# Notes on a nanobody interface with a stress-response A/B barrel domain protein

The target is the stress-response A/B barrel domain-containing protein, and the binder is a nanobody, a single antibody domain. Residues are counted sequentially along each chain shown, not by an antibody numbering scheme.

Target sequence: MSGPIRHIVMWRLRGETPDERAAARSKVKTLFEGLRGRIDGLTHIEVGVDVSDVDYACDVVLFSEFTDHAALAAYATHPEHLRVREALGDLRIGRFQVDYPIKETGA

Starting nanobody: EVQLVESGGGVVQPGGSLRLSCVASRILSKNFFMAWYRQTPGNQRDWLATIASNGYTAYADSVKGRFTVSRDNAKNTVYLQMNSLRPEDTALYYCRDDDGMYWGQGTLVTVSS

Computed backbone of the complex, before any changes:
Amino acid sequence: MSGPIRHIVMWRLRGETPDERAAARSKVKTLFEGLRGRIDGLTHIEVGVDVSDVDYACDVVLFSEFTDHAALAAYATHPEHLRVREALGDLRIGRFQVDYPIKETGA
Amino acid sequence: EVQLVESGGGVVQPGGSLRLSCVASRILSKNFFMAWYRQTPGNQRDWLATIASNGYTAYADSVKGRFTVSRDNAKNTVYLQMNSLRPEDTALYYCRDDDGMYWGQGTLVTVSS
């Protein structure tokens, strides 16, 4: 039986100037965090914006949690998520991802 | 690494049709979103159509009703059927793995009399 899962995605974003990069980062954060409360089985969502600015950093990280693998699978094609994908177009130019089960400690 | 290869571009008269193919080097069933874009010289790439692994499709207004995206997972292939082509459809057409952020090399479509 599938248990809670954490879905973590890092993106590099399009932007040639500092202002373009800042706008891209803000747009991703606003759109993805706007899914909070709109998707069954999405139990936590936040977008962090990088402050390190090292050459190898991504621009943003999506940190999200789902009740199980089925909820994560349904999220991929959920209408609210599809609207976010359409709004972003090709703004995301690189992706790195880890999905892992959330284990209770001491419970 | 995913490699995407487009084909099916060519020269066609206005009002004509073309079918583009995009073959992926890996099983597409793991990629939930594939998309088609086009680009004219000096311009950004324009999104045209998206297809998800569950069959969901979406289209840009400029091509809705004329273009149809489809997917054959057994062949690791995405298609773009283009009908009623116009001179303004002349462009380099790309497929993209919209989850992995990988681009194909493009296939040229020229619509001219």

The site on the target combines a helical face, a loop and a strand. The helical part offers Ala76, Thr77, Pro79, Leu82, Arg83, Arg85 and Glu86; the loop offers Gly89, Asp90 and Arg92; the strands offer Trp11, Ile93, Gly94 and Arg95. It is therefore partly greasy and rich in arginine.

In the starting model, the nanobody's CDR1 placed Phe32 and Phe33 against the helical face. CDR2 contributed Asn54 at Thr77 and Tyr56 at Leu82 and Glu86. CDR3 supplied Arg96, Asp98, Asp99 and Met101 to the loop and strand, while framework residues Tyr37 and Trp103 rested on Asp90.

All structures and effects here were computed, and none has been confirmed by experiment. Each mutant was compared with the template, meaning the best-ranked design up to that point.

1. The first mutant carried Tyr56Gly in CDR2. In the template, Tyr56 lay against target Leu82 and hydrogen-bonded to target Glu86. The edit was predicted to be deleterious. Gly56 made no lasting contact with the target, and Phe32 of the nanobody also lost its contact with Ala76, although Asp99 now lay against Arg95. The likely reason is that glycine has no side chain to replace what tyrosine offered. The template stayed as it was.

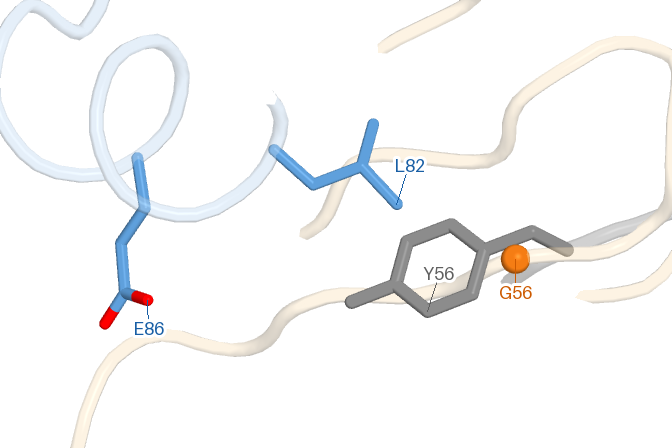
Close-up of Tyr56Gly, with the old side chain in gray, the new residue in orange and target residues Leu82 and Glu86 in blue. Throughout, dashed lines are the polar contacts of just the one model drawn; some don't hold up in repeat predictions, and the text doesn't count them.

2. The next mutant paired Tyr56Gly with Ala58Leu, also in CDR2. Tyr56 had its contacts with Leu82 and Glu86, while Ala58 only grazed Glu86. The modelled interface deteriorated. Neither new residue was placed reliably, so no new contacts can be read. Whatever leucine might add at position 58, it did not visibly make up for the missing tyrosine. The template was kept.

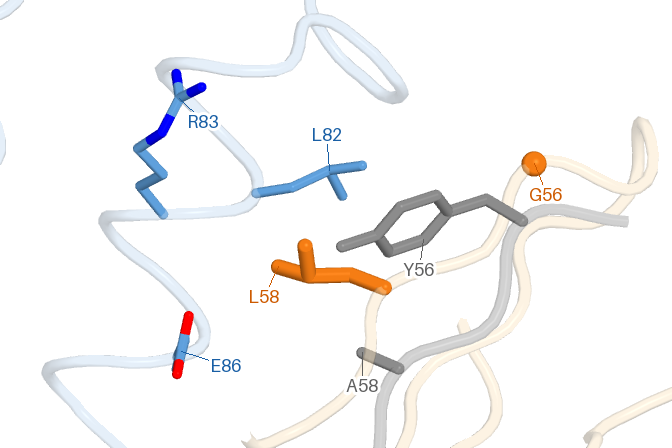
Close-up of Tyr56Gly/Ala58Leu, with target residues Leu82, Arg83 and Glu86.

3. Here the edit was Met101Gly in CDR3. Met101 lay across target Arg92, Ile93 and Gly94, covering the strand edge with a long, greasy side chain. The mutant ranked worse. Gly101 had only marginal contact with Arg92 and Ile93, and two contacts elsewhere disappeared: Phe32 with Ala76 and Tyr37 with Asp90. The loss of hydrophobic cover over the strand probably accounts for at least part of the effect. Met101 remained in the template.

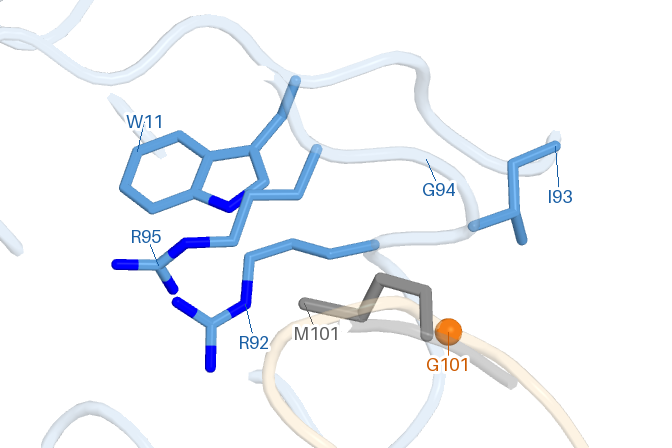
Close-up of Met101Gly, with target residues Trp11, Arg92, Ile93, Gly94 and Arg95.

4. This mutant combined Asn54Leu in CDR2 with Arg96Ser in CDR3. Asn54 hydrogen-bonded to Thr77 and lay against it. Arg96 lay against Asp90, and its side chain hydrogen-bonded to the backbone of Arg92. The predicted effect was strongly negative. The model gave no dependable placement for either new residue. Leucine cannot form the side-chain hydrogen bond that asparagine can, and serine is shorter than arginine and uncharged, but this pair cannot show which change mattered more. Neither edit was carried forward.

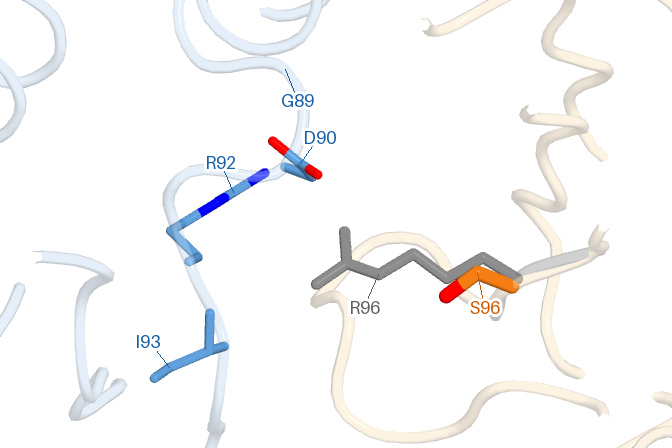
Close-up of Arg96Ser laid onto the earlier design's pose, with target residues Gly89, Asp90, Arg92 and Ile93.

5. Asn54Gly was tested alone, at the same CDR2 position. The residue it replaced was again the asparagine bonded to Thr77. The mutant ranked far worse than the template. Its interface was not modelled with confidence, so the contacts around Gly54 are unknown. Because this was the only edit, the drop can be assigned to position 54, and the missing polar side chain is the probable cause. Asn54 stayed.

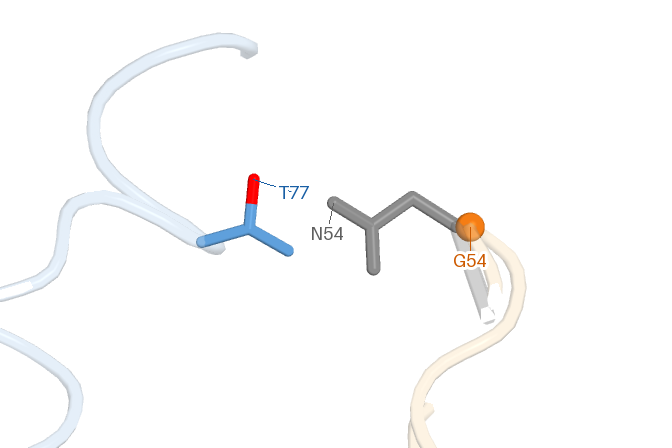
Close-up of Asn54Gly laid onto the earlier design's pose, with target residue Thr77.

6. Three edits came together: Lys30Arg in CDR1, with Tyr56Gly and Ala58Leu in CDR2. Lys30 had no lasting contact with the target, Tyr56 held Leu82 and Glu86, and Ala58 sat at the margin near Glu86. The combination was computed to be highly unfavorable. None of the three new residues had a trustworthy position. Loss of the tyrosine side chain may again have contributed, but the contacts do not explain why this mutant fell so far. The template was unchanged.

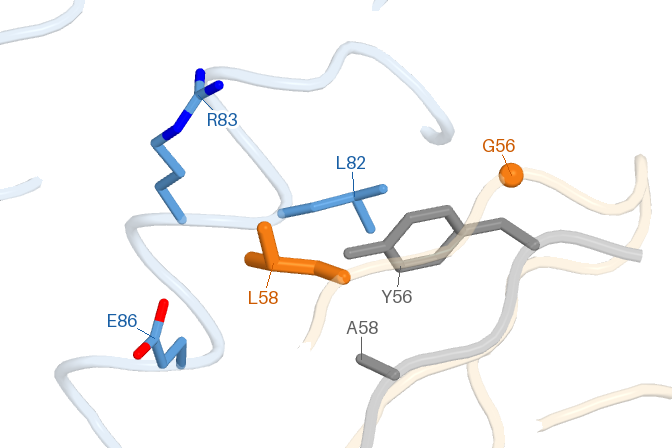
Close-up of Tyr56Gly/Ala58Leu from this mutant, with target residues Leu82, Arg83 and Glu86.

7. Position 56 was edited once more, this time as Tyr56Pro. The template's tyrosine still met Leu82 and hydrogen-bonded to Glu86. The edit was predicted to be deleterious. Pro56 kept no stable contact with the target. Proline is smaller than tyrosine and has no polar side-chain group, so it probably could not replace either interaction. Tyr56 was retained.

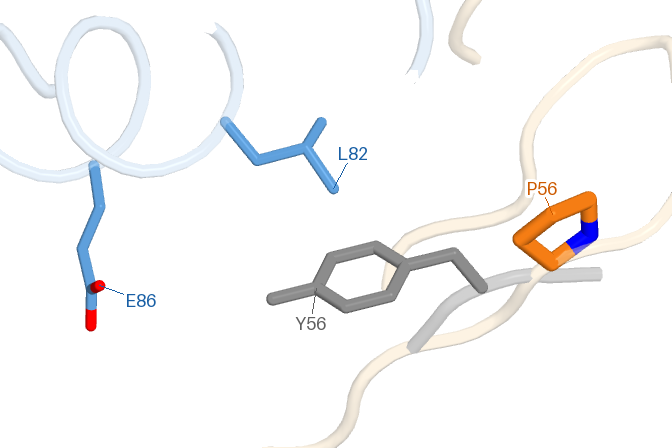
Close-up of Tyr56Pro, with target residues Leu82 and Glu86.

8. This mutant joined Phe33Val in CDR1, Ala58Leu in CDR2 and Arg96Lys in CDR3. Phe33 touched Ala76, Leu82 and Arg85; Ala58 just reached Glu86; Arg96 met Asp90 and the backbone of Arg92. The modelled interface improved. Val33 kept Leu82 and Arg85 but gave up Ala76, Leu58 now lay against Arg83, and the Lys96 side chain hydrogen-bonded to the backbone of Gly89. Nearby, Tyr37 exchanged Asp90 for Gly89, and Ala52 met Thr77. The larger hydrophobic side chain at 58 may have helped, though the three edits cannot be separated. All three entered the template.

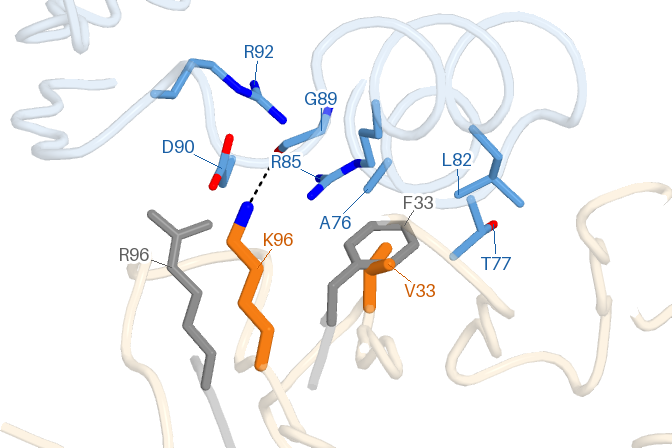
Close-up of Phe33Val/Arg96Lys, with target residues Ala76, Thr77, Leu82, Arg85, Gly89, Asp90 and Arg92.

9. To that template were added Lys30Arg in CDR1 and Met101Leu in CDR3. Lys30 made no steady contact, and Met101 now touched only Arg92. The pair was computed to be favorable. Arg30 still made no lasting contact, whereas Leu101 reached Arg92, Ile93, Gly94 and Arg95. Lys96 came close to Arg92, a pairing of like charges that would not be expected to help. The wider hydrophobic cover from Leu101 is the more visible reason for the gain, but a contribution from Arg30 cannot be excluded. Both edits were carried forward.

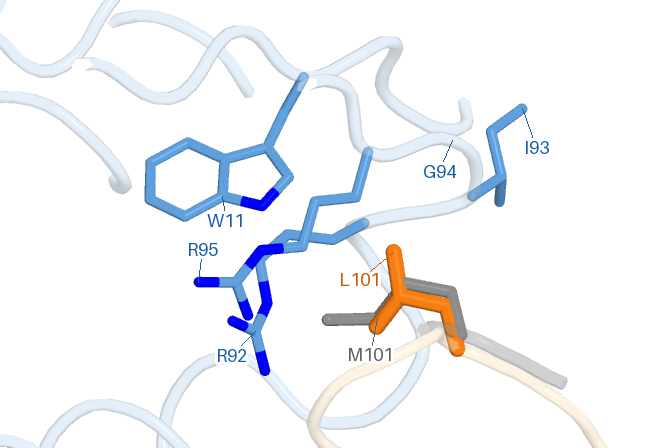
Close-up of Met101Leu, with target residues Trp11, Arg92, Ile93, Gly94 and Arg95.

10. The edits were Asn54Asp in CDR2 and Lys96Arg in CDR3, the second restoring the starting residue. Asn54 held Thr77; Lys96 bonded to the backbone of Gly89 while lying near the like-charged Arg92. The mutant ranked far worse. No reliable contacts were available for either new residue. Aspartate is close to asparagine in size but carries a negative charge, which may not suit the spot beside Thr77. The paired edit at 96 keeps that from being certain. The template did not change.

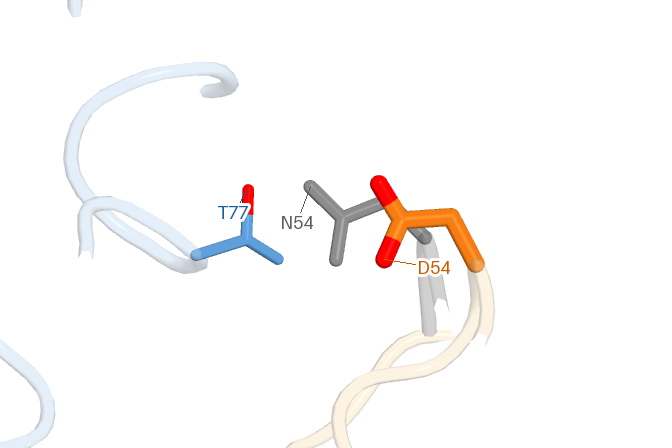
Close-up of Asn54Asp laid onto the earlier design's pose, with target residue Thr77.

11. Two CDR2 edits followed, Thr50Ser and Leu58Phe. Thr50 made slight contact with Leu82, and Leu58 covered Leu82 and Arg83. The modelled interface deteriorated sharply. The new side chains could not be placed with confidence. Phenylalanine is bulkier than leucine and may have fitted poorly, but the pair does not isolate that effect. Thr50 and Leu58 remained.

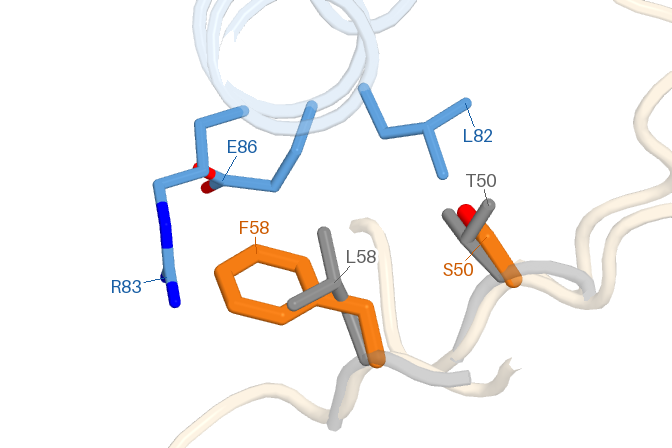
Close-up of Leu58Phe/Thr50Ser laid onto the earlier design's pose, with target residues Leu82, Arg83 and Glu86.

12. Tyr56Gly was tried again, now in the changed template. Here Tyr56 touched Pro79 and Leu82 and no longer had its hydrogen bond to Glu86. This time the edit was predicted to be neutral. Gly56 had no lasting contact, but Ala52 gained one with Leu82. With Leu58 and Ala52 both covering Leu82, tyrosine may have had less left to contribute. The template kept Tyr56.

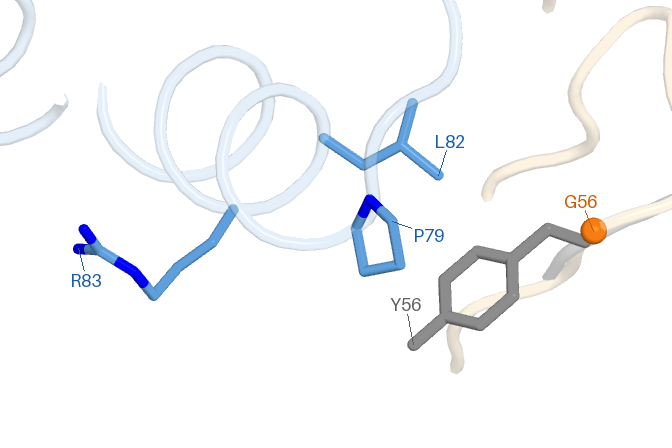
Close-up of Tyr56Gly in the later template, with target residues Pro79, Leu82 and Arg83.

13. Phe32Lys in CDR1 was combined with Leu101Phe in CDR3. Phe32 lay against Ala76 and Thr77, and Leu101 spanned Arg92 to Arg95. The predicted effect was strongly negative. Lys32 lost its target contacts, yet Phe101 kept all those of leucine and added Trp11. Asp99 also formed a salt bridge with Arg95, and Lys96 moved out of Arg92's vicinity. Replacing a greasy aromatic with a charged lysine at 32 is a plausible cause, although the edits were not tested apart. Neither was adopted.

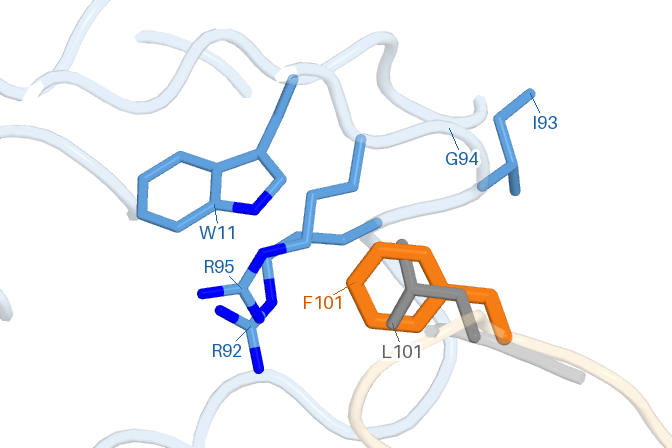
Close-up of Leu101Phe, with target residues Trp11, Arg92, Ile93, Gly94 and Arg95.

14. This mutant held Val33Glu in CDR1, with Asp98Ala and Leu101Gln in CDR3. Val33 touched Leu82 and Arg85. Asp98 formed salt bridges with Arg85 and Arg92, and its backbone hydrogen-bonded to Arg85. Leu101 covered Arg92 through Arg95. The mutant was computed to be highly unfavorable. Its new contacts could not be read with any assurance. Alanine removes a negative charge that faced two arginines, a likely cost, but the share of each edit is unknown. The template stood.

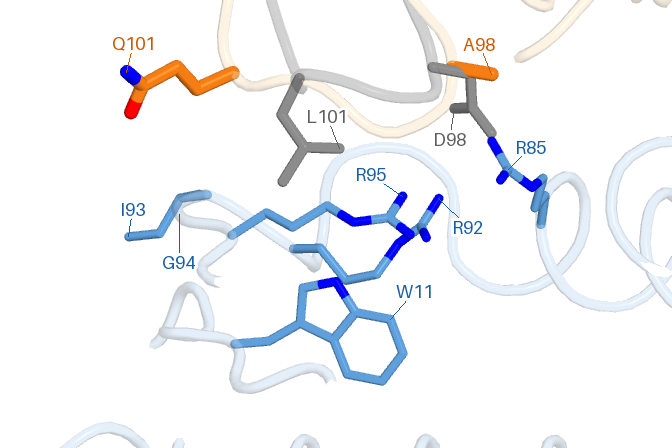
Close-up of Leu101Gln/Asp98Ala laid onto the earlier design's pose, with target residues Trp11, Arg85, Arg92, Ile93, Gly94 and Arg95.

15. Gly100Arg was a single edit in CDR3, where Gly100 made no steady contact with the target. The mutant ranked better than the template. Arg100 made no lasting contact either. Around it, Asp99 gained a salt bridge with Arg95, while Phe32 lost Thr77 and Leu101 lost Arg95. The new salt bridge might have helped, but these mixed changes do not settle the cause. Arg100 joined the template.

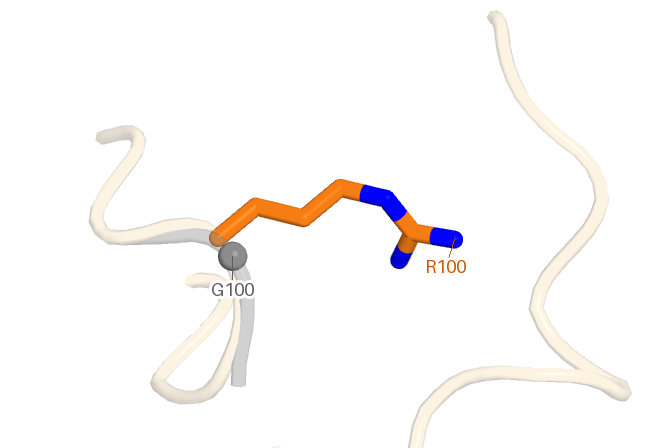
Close-up of Gly100Arg, with no target residue close enough to be drawn.

16. Leu28Ile was a small change in CDR1, at a residue without steady target contact. The predicted effect was negligible. Ile28 also remained out of contact. Leucine and isoleucine are equal in size and both hydrophobic, so little difference would be expected here. Leu28 was kept.

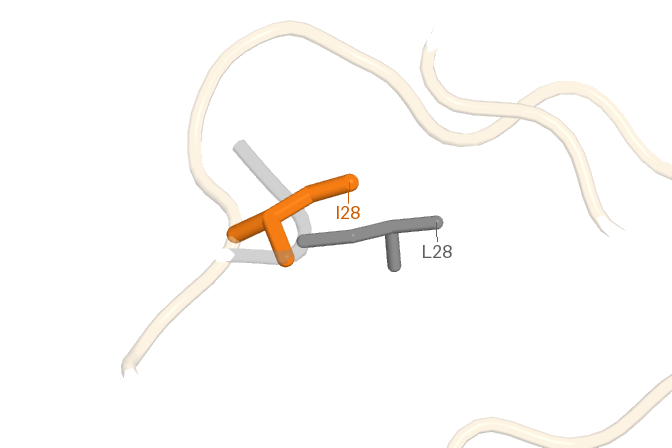
Close-up of Leu28Ile, with no target residue close enough to be drawn.

17. In CDR2, Tyr56Ile replaced the tyrosine that touched Pro79 and Leu82. The mutant ranked level with the template. Ile56 met the same two residues. A hydrophobic side chain without an aromatic ring seems sufficient for these contacts. The template was left with Tyr56.

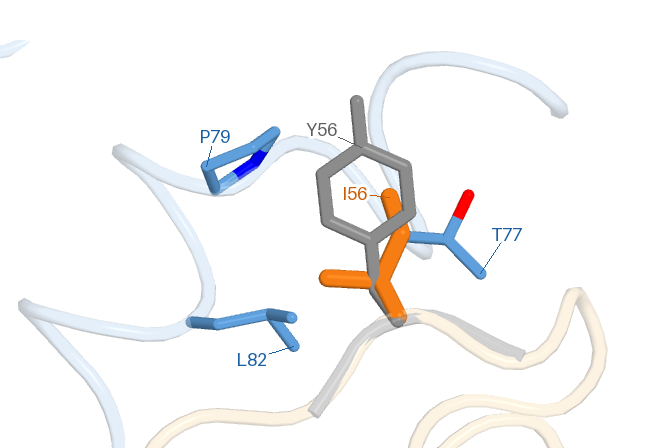
Close-up of Tyr56Ile, with target residues Thr77, Pro79 and Leu82.

18. The last mutant paired Thr50Ala with Tyr56Gly in CDR2. Thr50 had a marginal contact with Leu82, and Tyr56 lay against Pro79 and Leu82. Together the edits were predicted to be neutral. Ala50 lost its slight contact, and Gly56 retained only a faint one with Leu82. The other hydrophobic residues around Leu82 may have compensated. Neither edit was taken up.

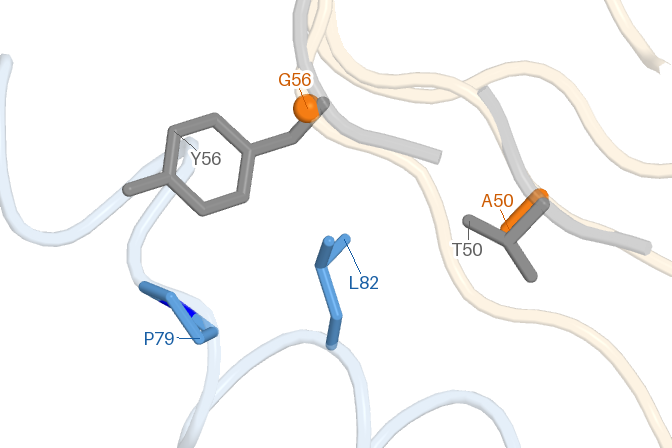
Close-up of Tyr56Gly/Thr50Ala, with target residues Pro79 and Leu82.

The best-ranked design was therefore the mutant from paragraph 15, carrying Lys30Arg/Phe33Val/Ala58Leu/Arg96Lys/Gly100Arg/Met101Leu relative to the start. Its modelled interface ranked far better than the starting one.

Final nanobody: EVQLVESGGGVVQPGGSLRLSCVASRILSRNFVMAWYRQTPGNQRDWLATIASNGYTLYADSVKGRFTVSRDNAKNTVYLQMNSLRPEDTALYYCKDDDRLYWGQGTLVTVSS

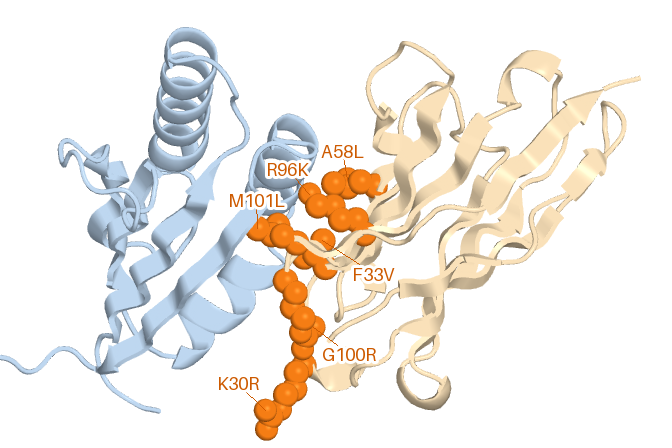
The whole final complex, with the target in pale blue, the binder in pale orange and the side chains that differ from the start as orange spheres.

What does this target want from a binder? The predictions favor asparagine at binder position 54, facing Thr77. Glycine alone was strongly unfavorable there, and leucine and aspartate appeared only in mutants that also fell far. Around Leu82, they favor modest hydrophobic side chains, with Val33 and Leu58 both part of a gain. Leu58 did not rescue the early mutants lacking Tyr56, however, and Phe58 was tested only alongside another edit. Position 56 depends on its surroundings: tyrosine mattered in the starting design, but isoleucine or glycine served equally well later.

Against the arginines, Asp98 and Asp99 supply fitting negative charge. Asp99 was never varied, and Asp98 was removed only in a triple mutant. Over Arg92, Ile93 and Gly94, position 101 needs a hydrophobic side chain: glycine alone ranked worse, and leucine accompanied a gain. Phenylalanine and glutamine there remain unresolved because of their companion edits. Phe32 is best left greasy, though its lysine version was also a double mutant. Lys96 belonged to an improved combination, but its own effect is unproven.

The predictions advise against stripping side chains from positions 54 and 101, and against assuming that only contacting residues matter, since Arg100 brought a gain without touching the target.